# Fitting a helical minibinder to a MalT-like TPR domain

This site on a bacterial MalT-like TPR region domain-containing protein mixes leucines and aromatic rings with acidic and basic side chains. A binder has to cover the nonpolar surface without stranding the charges beside it. Here an 80-residue minibinder approaches it with two helices. All structures are computed, not measured, so read every effect on binding as a prediction.

Target sequence: MARNNAERFYTPELYRLKGELLLQSNMVSTEEAEVCFRQALEIARKQQAKSLELRAALSVARLWQLQGKQEAARQILVATYRWFTEGFATLDLQDARALLEVLQ

Starting binder: DKKKEKKIEKKVRKDVKELKKQFKKLLNEIIKEYEKAVKKTPGGKKKVKKYRKKNKKYIKKSLKINRKDLRAIYKKAKKQ

Predicted structure:
Amino acid sequence: MARNNAERFYTPELYRLKGELLLQSNMVSTEEAEVCFRQALEIARKQQAKSLELRAALSVARLWQLQGKQEAARQILVATYRWFTEGFATLDLQDARALLEVLQ
Amino acid sequence: DKKKEKKIEKKVRKDVKELKKQFKKLLNEIIKEYEKAVKKTPGGKKKVKKYRKKNKKYIKKSLKINRKDLRAIYKKAKKQ
């Protein structure tokens, strides 16, 4: 019975969802949503959860793209994207590739 | 092996159920704040209804993606 709590695997996705919901509400600044996305990214990195790390990086990159920060968005997304050697049919990797092509 | 596949699917189902619970809780908390922000504006009730509907759809899509992710993760863990 020495297992990690299953709820811990979802913590990055919970922070990412919070950021997305806040962003869609327009009741707080985009900076507050970005804090949530960056927390999701940091926690996913500590968990070595590469799929969740990529998804959090996508949320950050999309926000930075809207802010005109094209190169920063590209770099944060590439940093995670290049770790993958398979699974390119998944939605996250397809989304990442499409966004990277736009950010060129 | 069918027994291994059933064990993986049971774990995925359990984890997705907990994730759904947390997503719903988060959405409800944010909606309470959104209602306060728009309750005195013209069309405020429509704004809340539209926001809830849109984000319920978003959560459903997110849960589907996360279910696939968890299934893949647990399948790979068995190979190691």

Each candidate makes its swaps on the parent sequence, meaning the best design so far. Swaps always refer to binder positions.

## 1. E18L/I65K

Binder Glu18 rests on target Tyr10, while Ile65 grazes target Arg55 and Leu91. Computed against the parent sequence, E18L/I65K is strongly negative for binding. No reliable pose emerges, so there are no new contacts to inspect, and this candidate alone cannot show which swap is responsible.

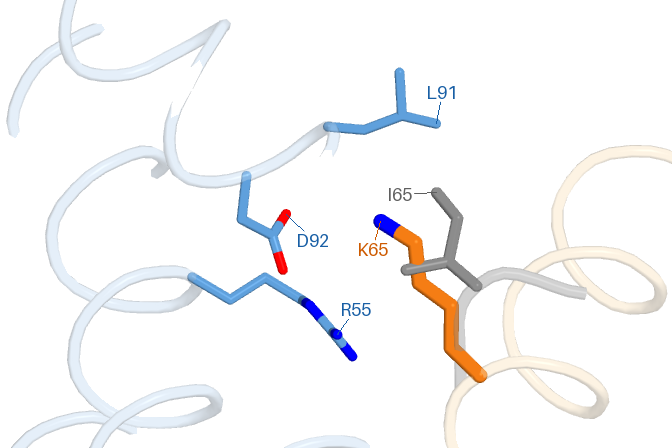
I65K near target Arg55, Leu91 and Asp92, with the old side chain gray, the new one orange and target residues blue. Only one of the repeated predictions is pictured each time, with dashes for its possible hydrogen bonds; the text goes by what most predictions agree on, which may be fewer bonds.

## 2. I65K/I73R/K76A

Binder Ile65 skims target Arg55 and Leu91, Ile73 has no steady partner, and Lys76 pairs with target Glu86. In silico, these swaps should raise affinity, and they become part of the parent sequence. Lys65 forms a salt bridge with target Asp92, though it also lies against the like-charged Arg55. Arg73 brushes target Phe9, Ala49 and Leu52, and Ala76 gives up the Glu86 pairing. The new bridge may contribute, but no swap is isolated. Lys65 being tolerated here casts suspicion on E18L in candidate 1.

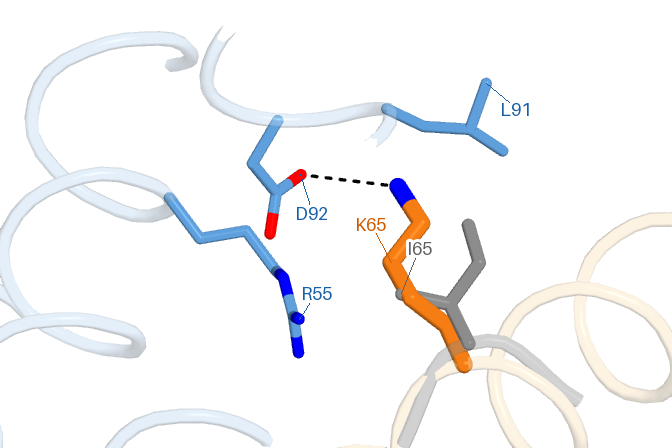
I65K beside target Arg55, Leu91 and Asp92.

## 3. Y51I/Y58D

Binder Tyr51 hydrogen-bonds to the backbone of target Leu21 and leans on Gln24 and Ser25. Tyr58 hydrogen-bonds to target Arg16 and covers Leu17. Against the parent sequence, this variant is predicted to lose heavily on affinity. It has no dependable pose. Isoleucine cannot replace the tyrosine hydroxyl, and aspartate would put a charge beside a leucine, so either could be costly.

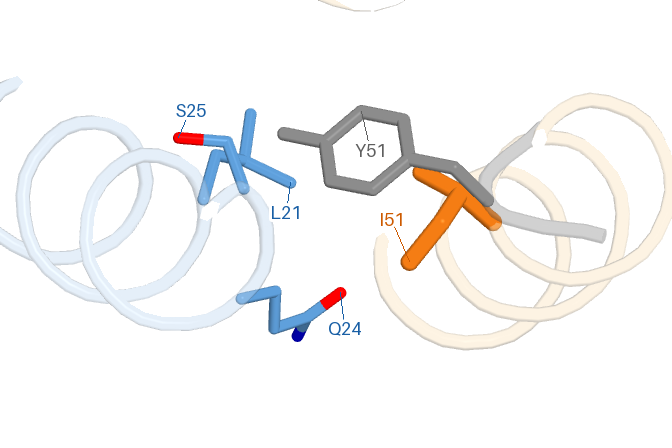
Y51I with target Leu21, Gln24 and Ser25.

## 4. Q22Y/A37E/Y51E

Binder Gln22 touches target Tyr10 and Leu14, Ala37 meets target Met27, and Tyr51 holds the backbone of target Leu21. With these swaps in place, the modeled binder plausibly binds worse. Tyr22 keeps only Leu14 and Glu37 stays on Met27. Glu51 loses the hydrogen bond and scarcely reaches Gln24 and Ser25. Both replacements at 51 remove the ring and its hydroxyl, suggesting these matter, though neither comes alone.

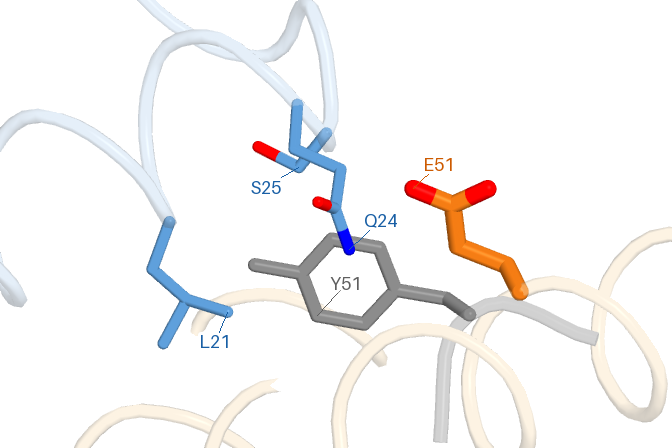
Y51E with target Leu21, Gln24 and Ser25.

## 5. E18W/L70H

Binder Glu18 lies on target Tyr10, and Leu70 on target Phe9. The computed effect of E18W/L70H is negative for binding. Trp18 sits against target Ala6 and Glu7 instead, while His70 only grazes Tyr10. Both contacts with the aromatic pair are given up, which may explain the decline.

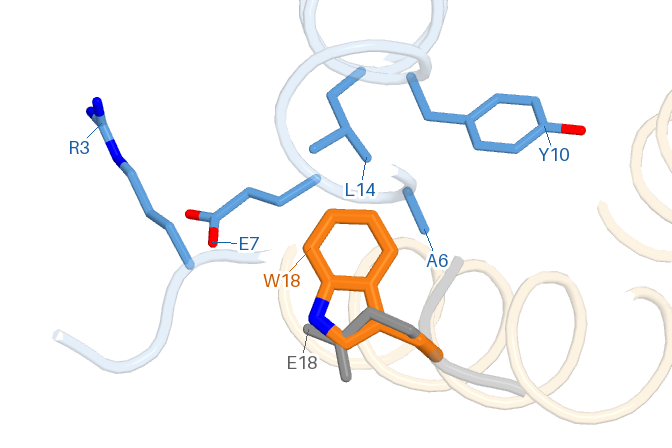
E18W among target Arg3, Ala6, Glu7, Tyr10 and Leu14.

## 6. E33A/R73E

Binder Glu33 contacts target Met27, and Arg73 lightly touches target Phe9, Ala49 and Leu52. In silico, E33A/R73E should lower affinity. Ala33 still meets Met27 and Glu73 settles against Phe9, so the local contacts offer little explanation. Elsewhere, binder Leu26 and Ile59 leave target Leu17, and Ala37 leaves Met27, hinting at a looser fit.

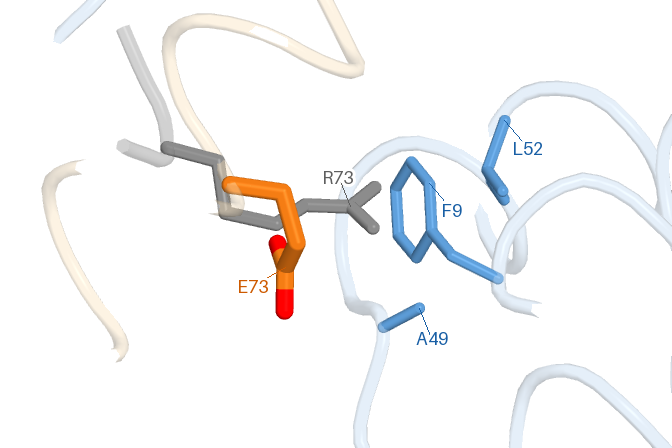
R73E near target Phe9, Ala49 and Leu52.

## 7. Y58L/N66I

Binder Tyr58 hydrogen-bonds to target Arg16 and covers Leu17, while Asn66 hydrogen-bonds to target Glu13. Against the parent sequence, Y58L/N66I wins on predicted affinity and is carried forward. Leu58 spreads over target Leu17, Glu20 and Leu21, and Ile66 meets Tyr10. The pose shifts, bringing binder Asp15 onto target Ala6 and Glu18 near the like-charged Glu7, while binder Leu26 loses much of its packing.

Exposed hydrogen bonds compete with water, so trading them for nonpolar cover may pay here. Tyrosine at 58 is evidently dispensable in this combination.

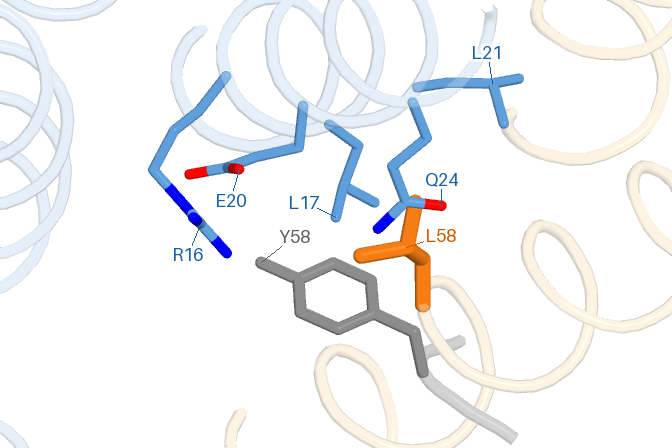
Y58L among target Arg16, Leu17, Glu20, Leu21 and Gln24.

## 8. V16I/F23H/I59V

Binder Phe23 spans target Glu13, Leu14 and Leu17. Val16 and Ile59 have no steady target contact in this parent. With the swaps in place, the model suggests weaker binding. The pose moves again, with His23 on target Leu17 and Leu21, and Ile16 and Val59 still without partners. A smaller, more polar ring on the leucine patch is the likeliest cause, although the other swaps could affect the binder's own packing.

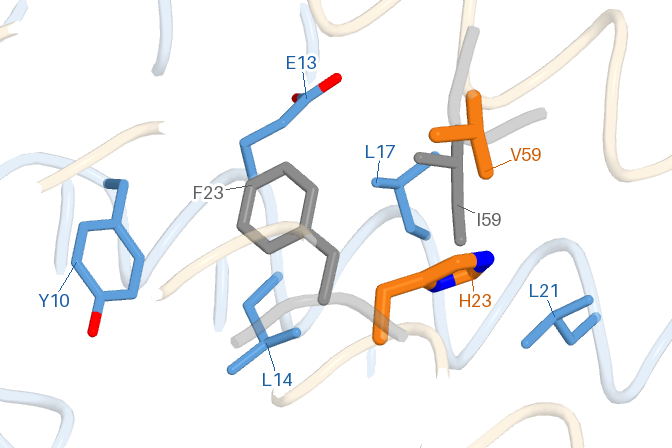
F23H and I59V with target Tyr10, Glu13, Leu14, Leu17 and Leu21.

## 9. E18N/Y34E

Binder Glu18 sits near the negative charge of target Glu7, and Tyr34 lies across target Ser25 and Met27. Computed against the parent sequence, E18N/Y34E is sharply negative for binding. Asn18 rests on Glu7, and Glu34 hydrogen-bonds to Ser25 but leaves Met27. Removing a repulsion and adding a hydrogen bond apparently cannot make up for the lost contact between ring and methionine, though Asn18 may carry its own cost.

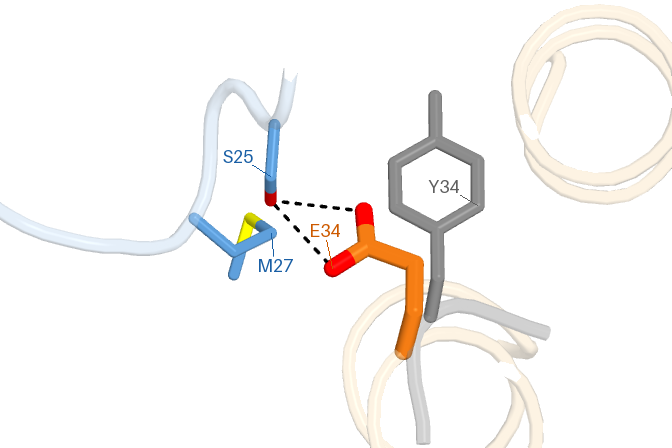
Y34E beside target Ser25 and Met27.

## 10. Q22L/Y34K

Binder Gln22 touches target Glu7 and Leu14, while Tyr34 covers target Ser25 and Met27. In silico, Q22L/Y34K should lower affinity substantially. Leu22 keeps the same partners, but Lys34 moves to target Val28. With either charge at 34 accompanying a large drop, the missing ring looks like the common cause.

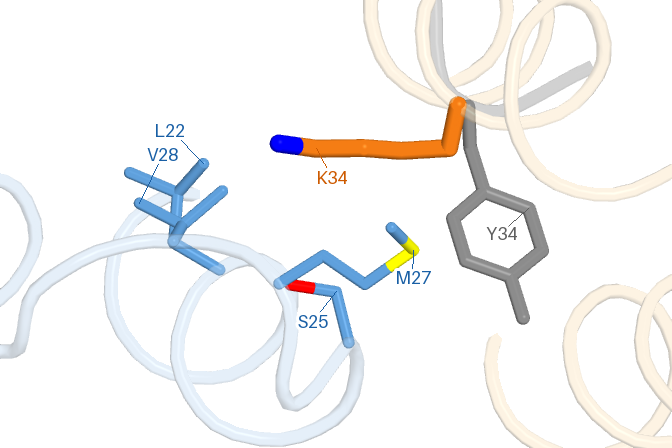
Y34K with target Leu22, Ser25, Met27 and Val28.

## 11. E18G/S62I

Binder Glu18 is still near target Glu7. Ser62 hydrogen-bonds to target Glu13 and touches Leu17. The E18G/S62I variant wins on modeled affinity and becomes the parent sequence. Gly18 hardly touches Glu7, and Ile62 packs against Leu17. Binder Leu26 regains target Leu17, Lys18 and Leu21, while Leu27 loses Leu14, Leu17 and Lys18. Relief of charge repulsion and better nonpolar cover could both help, and their shares cannot be separated.

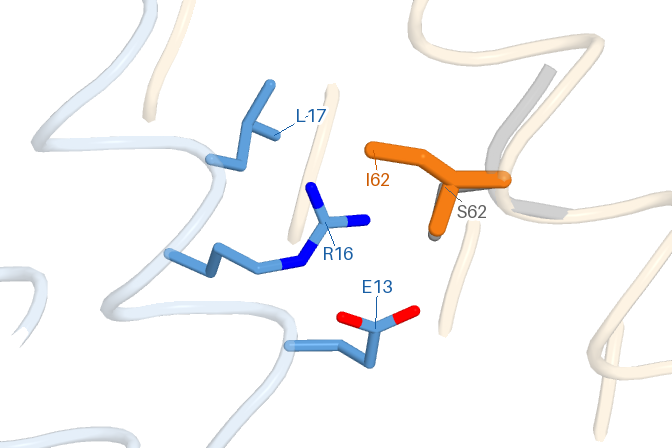
S62I beside target Glu13, Arg16 and Leu17.

## 12. E33I/L58I/R73E

Binder Glu33 contacts target Met27, Leu58 sits on target Leu17, and Arg73 now rests on target Phe9. With these swaps, the binder is expected to bind worse. Ile33 keeps Met27, but Ile58 only skims Leu17 and Gln24, and Glu73 has no steady partner. The bridge from binder Lys65 to target Asp92 also disappears. Isoleucine branches nearer the backbone than leucine, which may spoil the fit at 58, and R73E again accompanies a decline.

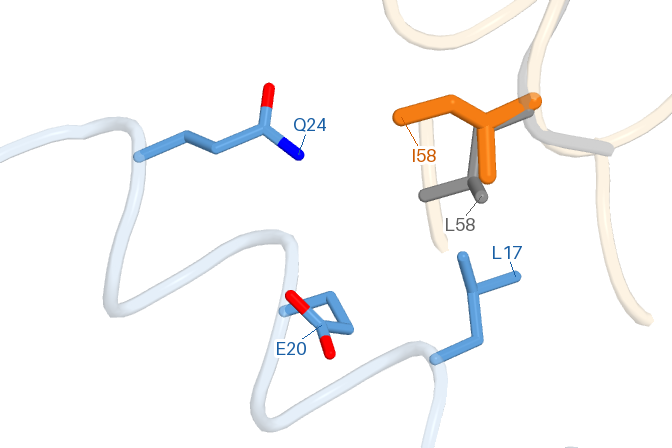
L58I near target Leu17, Glu20 and Gln24.

## 13. G18K/I30L/L70W

Binder Gly18 grazes target Glu7, Ile30 contacts target Leu21, and Leu70 lies on target Tyr10. The computed effect is strongly negative for binding. Lys18 touches Glu7 without forming a salt bridge, and Leu30 keeps Leu21. Trp70 spreads across target Asn4, Asn5, Ala6, Phe9 and Tyr10. Meanwhile binder Asp15, Leu26 and Ile62 lose target Ala6, Leu14 and Leu17, respectively. Added bulk at this end may pry the binder from its seat.

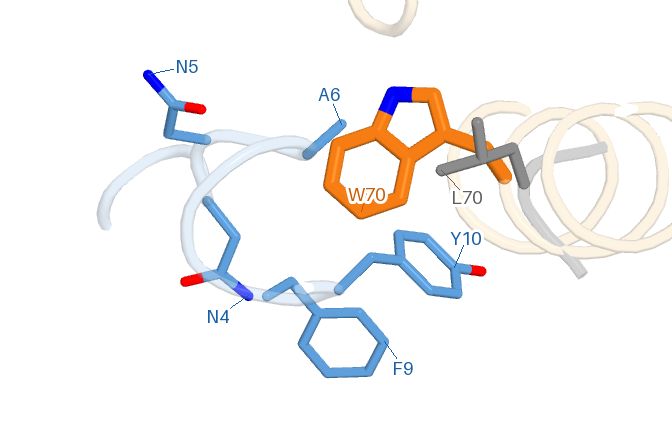
L70W against target Asn4, Asn5, Ala6, Phe9 and Tyr10.

## 14. Q22L/Y34K

This pair returns on the newer parent sequence, where binder Gln22 touches target Leu14 and Tyr34 covers target Ser25 and Met27. In silico, it should again lower affinity sharply. Leu22 keeps Leu14, and Lys34 reaches Met27 but not Ser25. Binder Phe23 and Asp69 lose target Glu13 and Tyr10, respectively. Merely touching the methionine seems insufficient, perhaps because a flexible lysine lacks the ring's broad face.

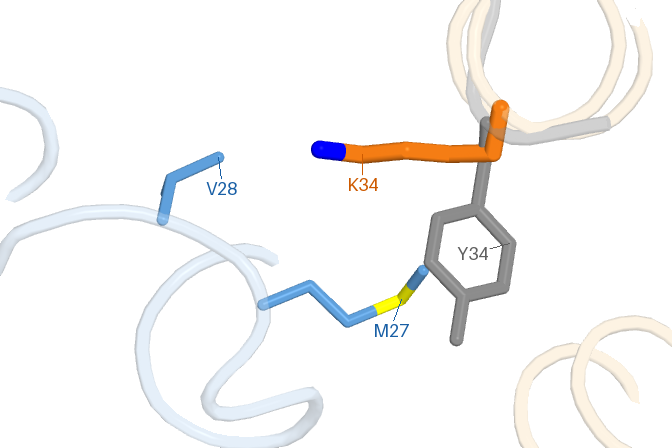
Y34K near target Met27 and Val28, with the old binder laid onto the new pose.

## 15. Q22L/E33Q

Binder Gln22 rests on target Leu14, and Glu33 on target Met27. Against the parent sequence, Q22L/E33Q roughly ties on predicted affinity, and the parent stays. Leu22 turns to target Glu7, and Gln33 keeps Met27. Binder Asp69 again loses its hydrogen bond to target Tyr10, without an evident net cost. Since Q22L is tolerated here, Y34K probably drives the losses in candidates 10 and 14.

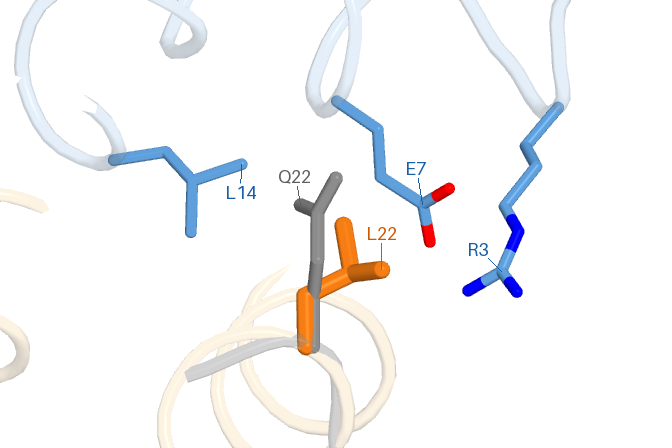
Q22L near target Arg3, Glu7 and Leu14.

## 16. L27F/L70F

Binder Leu27 contacts target Leu21, and Leu70 contacts target Tyr10. With both turned to phenylalanine, the modeled binder plausibly binds worse. Phe27 keeps Leu21, and Phe70 touches Ala6 as well as Tyr10. Binder Asp15 loses target Ala6, as it does with Trp70, and Ile66 loses target Glu13. A ring at 70 may crowd its neighbors, though Phe27 could share the cost.

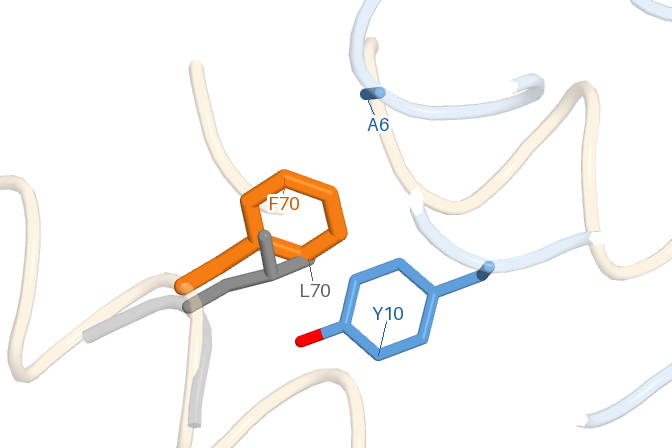
L70F beside target Ala6 and Tyr10.

## What this target wants

The best design is candidate 11, carrying E18G/Y58L/S62I/I65K/N66I/I73R/K76A. Its modeled interface is confident, and it is predicted to bind far better than the start.

Final binder: DKKKEKKIEKKVRKDVKGLKKQFKKLLNEIIKEYEKAVKKTPGGKKKVKKYRKKNKKLIKKILKKIRKDLRARYKAAKKQ

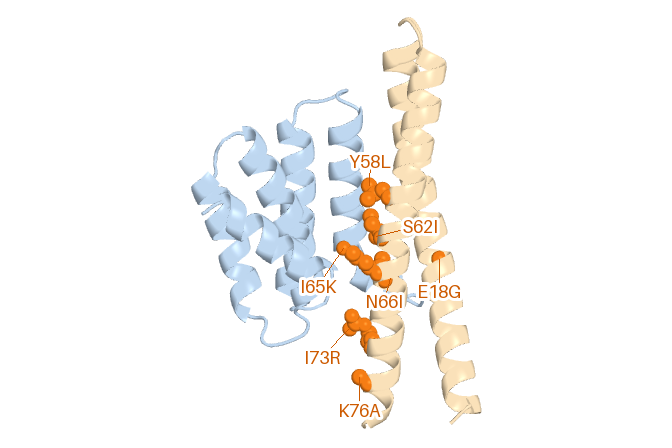
The whole final complex, with the target pale blue, the binder pale orange and side chains that differ from the start as orange spheres.

The predictions favor nonpolar cover over target Leu14, Leu17 and Leu21, supplied by binder Phe23, Leu26, Leu27, Ile30, Leu58, Ile59 and Ile62. Binder Leu19, Ile66 and Leu70 extend that cover to target Tyr10. At one end, they favor keeping binder Tyr34 across target Ser25 and Met27, and Tyr51 bonded to the backbone of target Leu21. At the other, the preferred design pairs binder Lys65 with target Asp92 and Asp69 with target Arg55, and lays Arg73 on target Phe9. Glycine at binder position 18 avoids a like charge beside target Glu7, while positions 22 and 33 allow some variation.

The predictions argue most clearly against a charged replacement for binder Tyr34. More tentatively, since swaps come in groups, they disfavor losing Tyr51, histidine at 23, aspartate or isoleucine at 58, rings at 70, glutamate at 73 and bulky side chains at 18.